Interviewer: The target is a YceI-like domain-containing protein from Bacteroidota: MKKTVFFIALLLLTAYSLHAQDLQLTRNGQISFFSSTPVEDIKASNNEVSSVLNTKTGSLQFVVLIKGFQFRKAAMQDHFNRKEYLDSDKFPKSEFKGTVSDISKVNFKKDGTYPVTVEGNLTLHGVSNKIKVPGTITVKAGKISAASKFTIKLADYNITVPAIVSSKIAESVEITVNCNYEPYQPKS

The starting minibinder is: EEKKKYFKIEEVDGTFYVYFYVDGKLYAEYTFSEFVERYEDYDFELLELYNKDDDLYIVFKKRKRRR

The predicted pose of the binder on its target:
Amino acid sequence: MKKTVFFIALLLLTAYSLHAQDLQLTRNGQISFFSSTPVEDIKASNNEVSSVLNTKTGSLQFVVLIKGFQFRKAAMQDHFNRKEYLDSDKFPKSEFKGTVSDISKVNFKKDGTYPVTVEGNLTLHGVSNKIKVPGTITVKAGKISAASKFTIKLADYNITVPAIVSSKIAESVEITVNCNYEPYQPKS
Amino acid sequence: EEKKKYFKIEEVDGTFYVYFYVDGKLYAEYTFSEFVERYEDYDFELLELYNKDDDLYIVFKKRKRRR
Repeated sequence: MKKTVFFIALLLLTAYSLHAQDLQLTRNGQISFFSSTPVEDIKASNNEVSSVLNTKTGSLQFVVLIKGFQFRKAAMQDHFNRKEYLDSDKFPKSEFKGTVSDISKVNFKKDGTYPVTVEGNLTLHGVSNKIKVPGTITVKAGKISAASKFTIKLADYNITVPAIVSSKIAESVEITVNCNYEPYQPKS
Repeated sequence: EEKKKYFKIEEVDGTFYVYFYVDGKLYAEYTFSEFVERYEDYDFELLELYNKDDDLYIVFKKRKRRR
């Protein structure tokens, strides 16, 4: 009887330890986009992307503040945020909410680069579309990072650019994601 | 005892929530998306970032972003 109570308490302590360390966070994730046109290349980057990942469930969210995108040309950055393009005063953020559908294939205790599949809803310019894209999770010395590269069509998000701004806008844009998450030890 | 300000991040059924505490008392609740937008004009100086019981704790000192 007394030894049975001891085993139950020990099991509870081990279960508690197994539930720690699930969430990973960044506020300095990197997202860039690239579009090649016959006139010029259009490139922008945002280095203040927020993301949270649950390594146990695979739940994943990104939040991107549109005014955080930086262009080489200030005039292009201004036009990007105008009503005619992203309308960032009305739609201040883009977000992704979904899962790493195969998170169980990632061994977070073993260094390596693990190919993964990410599936969820991307909201951009007030329009939500389901996407399924490849990515990688890299584990190195206890640190977790995520990367992905995929293509979207601007028309799928009701984004058009006036011909005066650009004589040709690529219909597709390549998105590159790189996030280094921060894991702290549990507070003891 | 010194007042401690922190966020607690937890997941409930695939949705991430952010709870703001002051000295152990709940002051505000956000979705993760609301939290990011609400604090866009501020940098945080992180004092501590740690996990406890599946939740992520962010102890911070808020600074106004310099632009």

All structures and binding effects here come from computation, not measurement.

Is binding enhanced by the binder edit F44Y?

Designer: No, it is predicted to diminish. The binder's strand residue Phe44 rests against target Arg27. Tyrosine also reaches target Leu25, but the binder shifts and its Leu56 leaves target Leu23. The parent sequence, our best so far, stays unchanged.

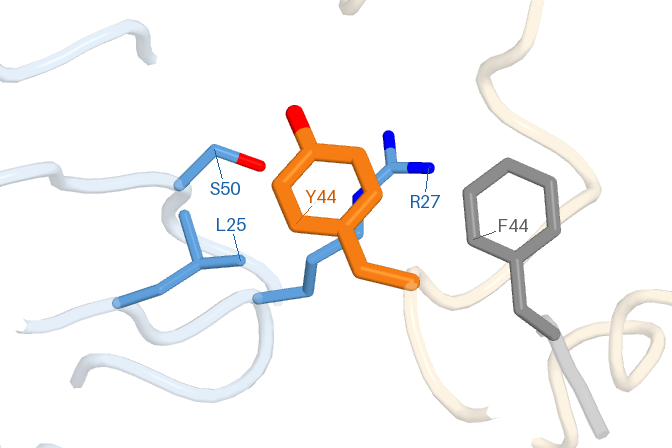
F44Y near target Leu25, Arg27 and Ser50, with the old binder overlaid on the new pose, the old side chain gray, the new orange and target residues blue. The close-ups each come from a single predicted structure, whose polar contacts are dashed; a bond that most other predictions lack is treated as absent in the text.

Interviewer: Would you expect E48P to destabilise the complex?

Designer: No, the model suggests it is stabilised. The binder's Glu48 only grazes target Tyr184, and proline makes no lasting contact. The pose shifts, perhaps because proline restricts this loop, though the contacts don't explain the gain. E48P joins the parent sequence.

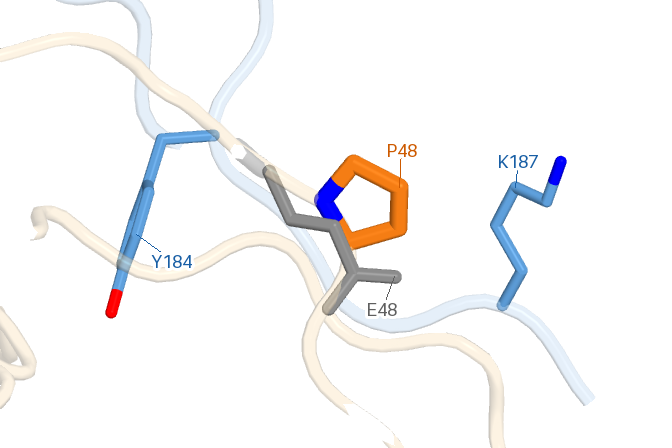
E48P near target Tyr184 and Lys187.

Interviewer: With that proline present, is the F44Y candidate a stronger binder?

Designer: No, it is predicted to bind about as well. Tyrosine again touches target Leu25 as well as Arg27, so the extra contact appears to buy nothing in either background. The binder keeps Phe44.

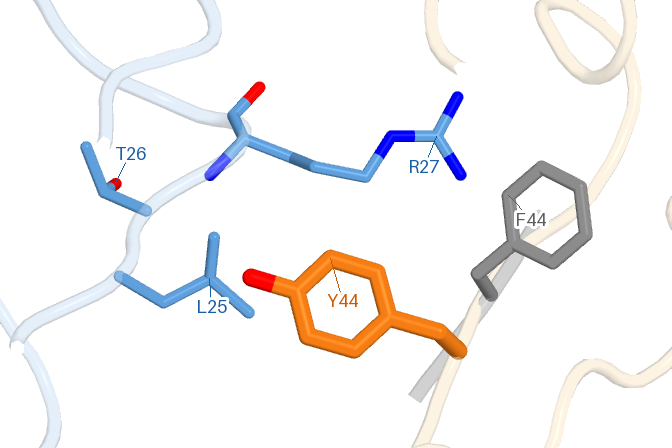
F44Y beside target Leu25, Thr26 and Arg27.

Interviewer: Could F16H, F32L, E37R and D55Y together give a tighter hold?

Designer: No, the predicted hold is far looser, with no reliable pose. In the parent sequence, strand residue Phe16 and helix residue Phe32 cover the surface around target Val52 and Gln61. Binder Glu37 pairs with target Lys93, which arginine might repel, while binder Asp55 is peripheral. No edit can be singled out, and none is kept.

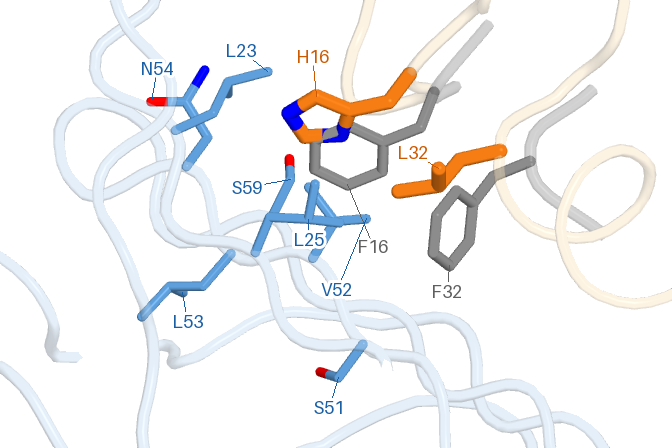
F16H and F32L overlaid on the earlier pose, near target Leu23, Leu25, Val52 and Asn54.

Interviewer: If I9T, F32M, V36D and L46N were the only differences, would binding remain the same?

Designer: No, it is expected to fall sharply, and the candidate cannot be placed confidently. All replace hydrophobic binder residues: Ile9 meets target Leu23 and Leu25, Phe32 and Val36 meet target Val63, and Leu46 meets target Tyr184. Added polarity plausibly suits these surfaces poorly. The set is dropped.

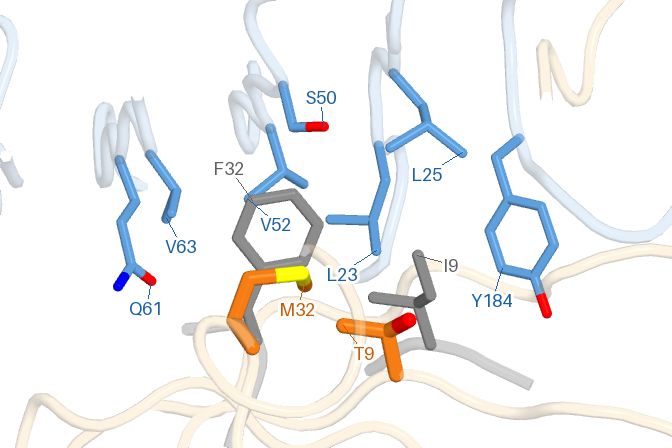
F32M and I9T overlaid on the earlier pose, near target Leu23, Leu25, Val52 and Val63.

Interviewer: Is binding enhanced by F16L?

Designer: No, predicted binding is diminished. Binder Phe16 spans target Leu23, Val52, Asn54, Ser59, Leu60 and Gln61, whereas leucine reaches only Val52 and Gln61. Hydrogen bonds to target Thr57 and Lys97 also disappear, suggesting that the broad ring helps seat its neighbours. Phenylalanine stays.

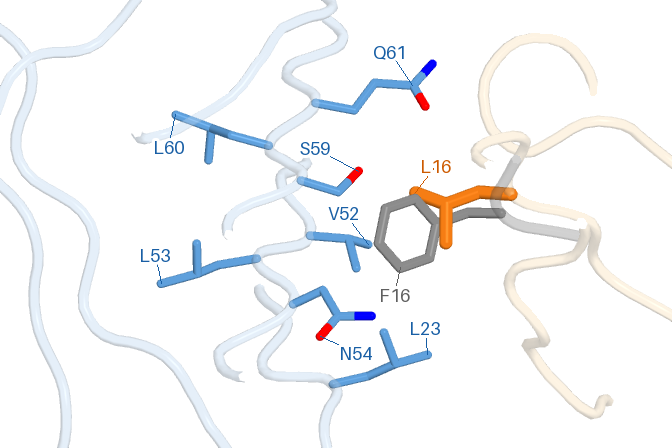
F16L among target Leu23, Val52, Asn54 and Gln61.

Interviewer: Would you expect R67F to destabilise the complex?

Designer: No, computed stability stays about the same. The binder's terminal Arg67 only brushes target Gln70, and phenylalanine finds no steady partner. The edit isn't kept.

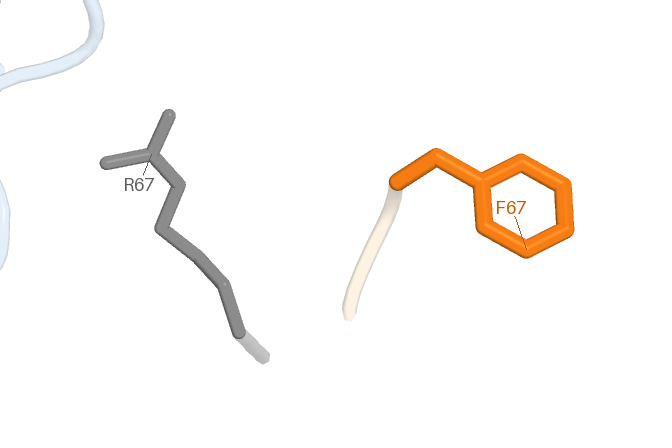
R67F, with the old binder overlaid on the new pose and no target residue nearby.

Interviewer: Is the D55T candidate a stronger binder?

Designer: No, it binds about as well in the model. The binder's loop residue Asp55 skims target Pro186 and Lys187, so threonine, which settles against nothing, seems to give up little. Aspartate stays.

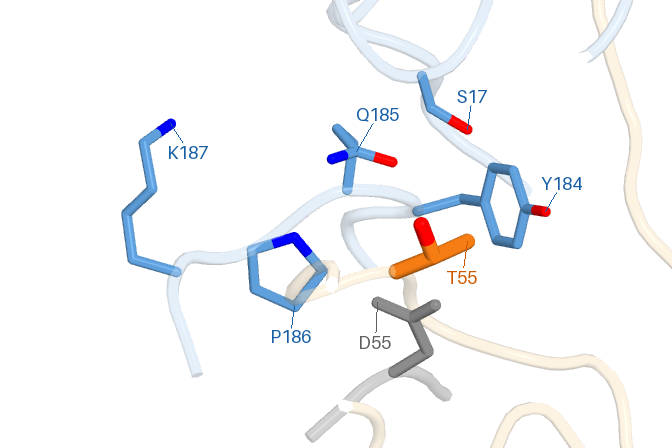
D55T near target Tyr184, Pro186 and Lys187.

Interviewer: Could R67K tighten the hold?

Designer: No, the predicted hold stays similar. Lysine preserves the charge but loses the faint touch on target Gln70. Binder Arg65 gains a salt bridge to target Glu48 without evident benefit, and the parent sequence stands.

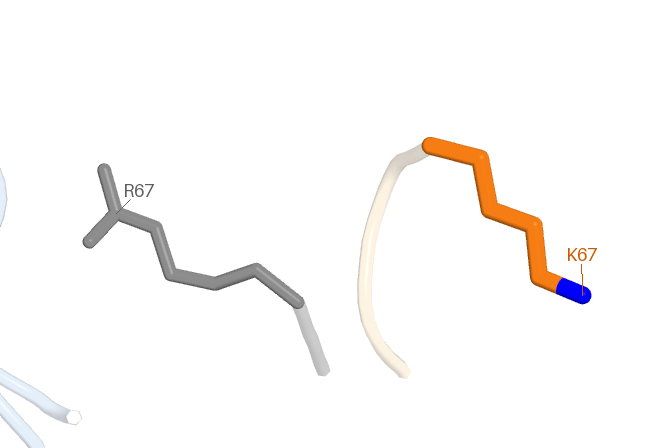
R67K, with the old binder superimposed on the new pose and no target residue in range.

Interviewer: If K64S were the only difference, would binding remain the same?

Designer: Yes, it is predicted to. Neither lysine nor serine engages the target steadily from this strand position, and the edit is left behind.

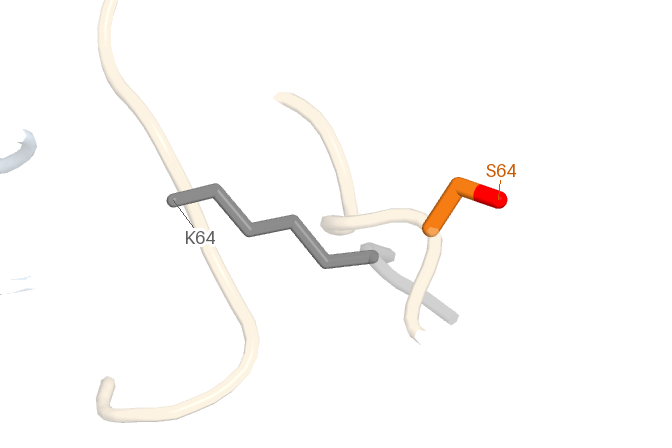
K64S, with the old binder overlaid on the new pose and no target residue close by.

Interviewer: Is binding enhanced by combining F35Y, D43N, L49E and I58L?

Designer: Yes, predicted binding is enhanced. On the binder's helix, Phe35 hardly reaches target Arg27, whereas tyrosine, with its added hydroxyl, lies against it and forms a hydrogen bond. Binder Asn43 gains a hydrogen bond to target Asn28, position 58 trades target Leu25 for Tyr184, and position 49 remains out of contact. The new polar links may help, but their effect isn't isolated. All four edits carry forward.

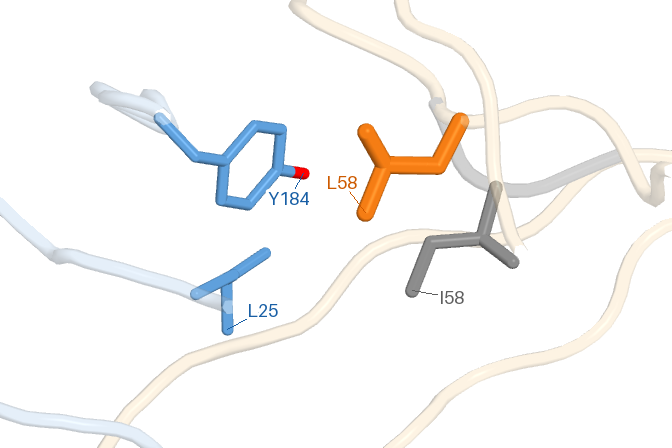
I58L with target Leu25 and Tyr184.

Interviewer: Would you expect K62L to destabilise the complex?

Designer: No, the prediction is a much more stable complex. Neither side chain makes steady target contact from this strand, so the effect is presumably indirect. The binder resettles, bringing its Ile9 onto target Val52 and its Leu46 onto target Glu182 and Pro183, while giving up backbone hydrogen bonds to target Gln21 and Tyr184. K62L enters the parent sequence.

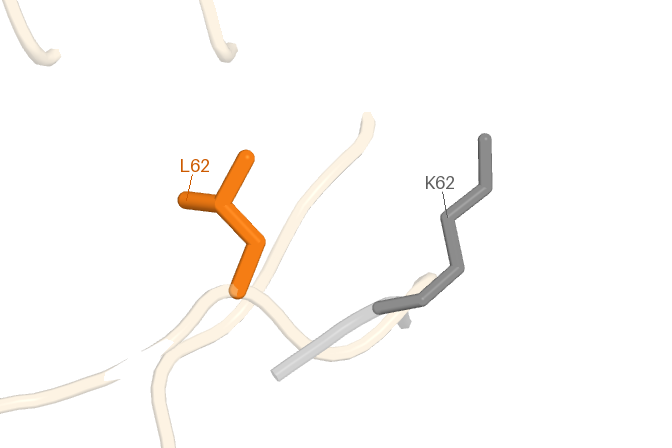
K62L, with the old binder superimposed on the new pose and no target residue nearby.

Interviewer: Is the F32L candidate a stronger binder?

Designer: No, it is predicted to be far weaker. Leucine retains the ring's contacts with target Val52, Gln61 and Val63 but loses Leu25, Ser50 and Ser51. Hydrophobicity alone seems insufficient where a wide face is needed to span the target's strands. The binder keeps Phe32.

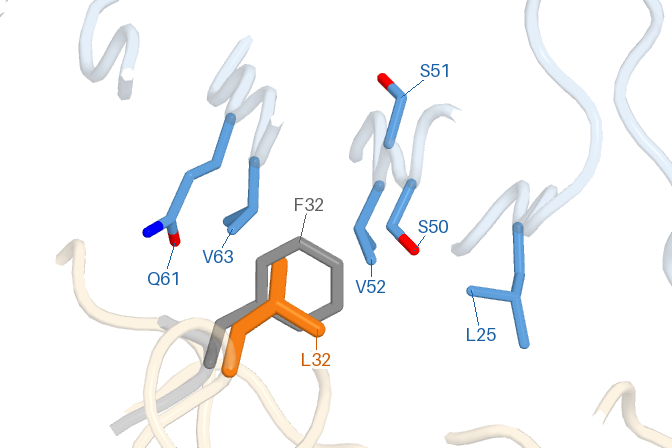
F32L against target Leu25, Ser50, Val52 and Val63.

Interviewer: Could F16M, E34W, F44L and R67Y give a tighter hold?

Designer: No, the modelled hold is far looser, and no dependable pose emerges. The binder gives up its Phe16 ring on target Val52, its Phe44 ring on target Leu25 through Arg27, and the charge with which its Arg67 now pairs with target Glu48. Binder Glu34 only grazes target Lys93. The blame can't be divided, and all are discarded.

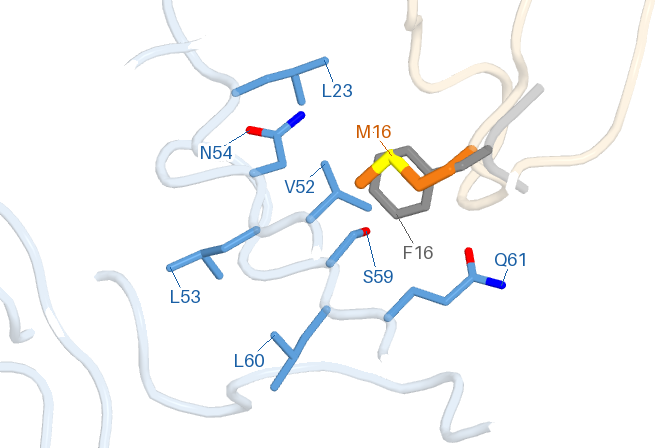
F16M near target Leu23, Val52, Asn54 and Ser59.

Interviewer: With only I9V, E10R, L46P and D55T changed, would binding remain the same?

Designer: No, computed binding drops steeply. Valine still meets target Leu23 and Leu25, and binder position 10 stays marginal. Proline, generally awkward in a strand, loses target Glu182 and Pro183. Threonine loses the contact with target His19 and the backbone hydrogen bond to target Asp22 that aspartate now makes. Either loss could matter in this shifted pose, and the parent sequence stands.

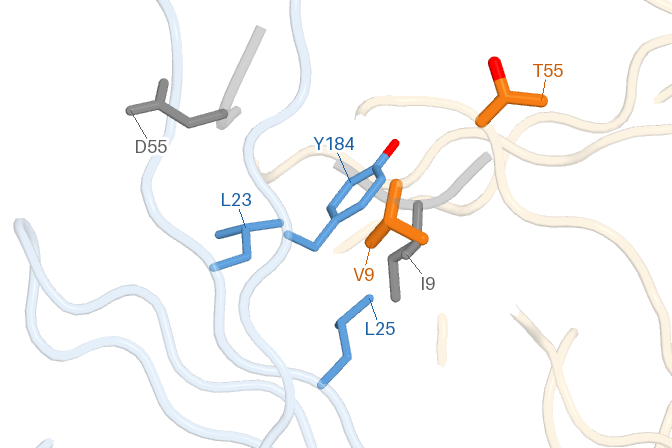
D55T and I9V with target Leu23, Leu25 and Tyr184, the old binder overlaid on the new pose.

Interviewer: Is binding enhanced by L46R?

Designer: No, it is predicted to be greatly diminished. Binder Leu46 nestles against target Glu182 and Pro183, while arginine scarcely reaches Pro183 and the pose moves. No salt bridge forms with the glutamate, which suggests this spot rewards nonpolar packing over an opposite charge. Leucine stays.

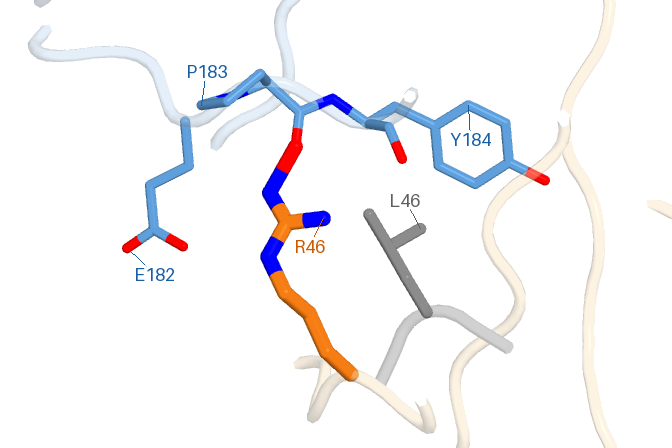
L46R beside target Glu182, Pro183 and Tyr184.

Interviewer: Would you expect V36L, F44H, L58Q and R65K to destabilise the complex?

Designer: Yes, severely, according to the prediction. In a shifted pose, binder Leu36 loses target Arg27, and binder His44 retains only that arginine. Glutamine gives up leucine's packing against target Gln21, Leu23 and Pro183. Lysine, despite its matching charge, keeps none of binder Arg65's links to target Arg27, Asn28 and Glu48. The cost may be shared, and nothing carries forward.

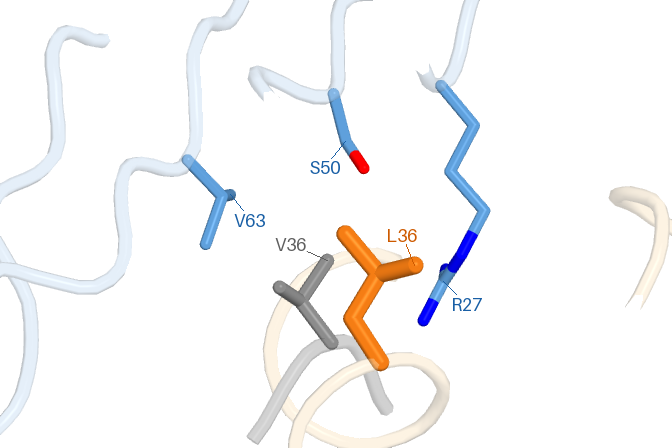
V36L near target Arg27, Ser50 and Val63.

Interviewer: Is the candidate with E40Y, F44L, L46W and R65D a stronger binder?

Designer: No, it is far weaker in the model. Binder Tyr40 keeps target Leu65 and adds a hydrogen bond to target Glu48. But the pose shifts, binder Leu44 touches only target Arg27, and binder Trp46 and Asp65 lose contact, the aspartate possibly repelled by target Glu48. These edits are dropped too.

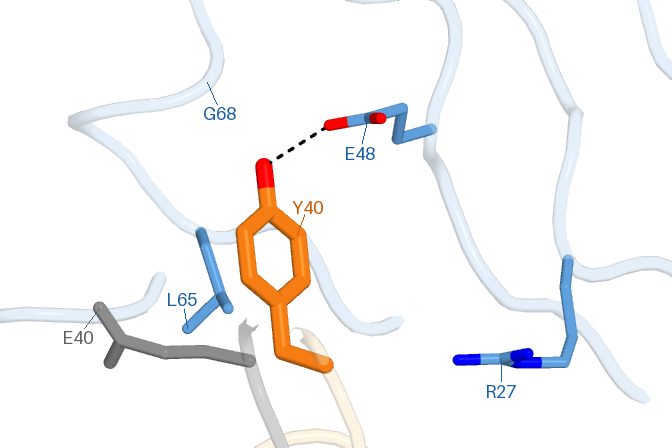
E40Y near target Arg27, Glu48 and Leu65, with the old binder overlaid on the new pose.

Interviewer: Which design comes out best overall?

Designer: The one carrying F35Y, D43N, E48P, L49E, I58L and K62L, which is predicted to bind far better than the start. Its sequence is: EEKKKYFKIEEVDGTFYVYFYVDGKLYAEYTFSEYVERYEDYNFELLPEYNKDDDLYLVFKLRKRRR

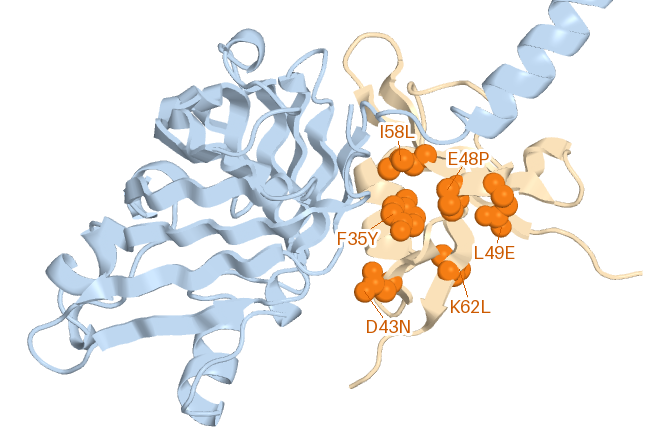
The final complex, with the target pale blue, the binder pale orange and side chains that differ from the start as orange spheres.

Interviewer: What does this target want from a binder?

Designer: The predictions favour broad aromatic rings at binder positions 16 and 32, over the strands around target Val52, and leucine at binder position 46 against target Glu182 and Pro183. Single edits support each. They also favour binder Pro48 and Leu62, apparently indirectly.

Less certainly, since the evidence comes from combined edits, they favour hydrophobic binder residues at 9, 36, 44 and 58, with binder Tyr35, Asn43 and Arg65 as polar partners for target Arg27, Asn28 and Glu48. They argue against shrinking the central rings, putting arginine at binder position 46, or replacing several packing residues at once.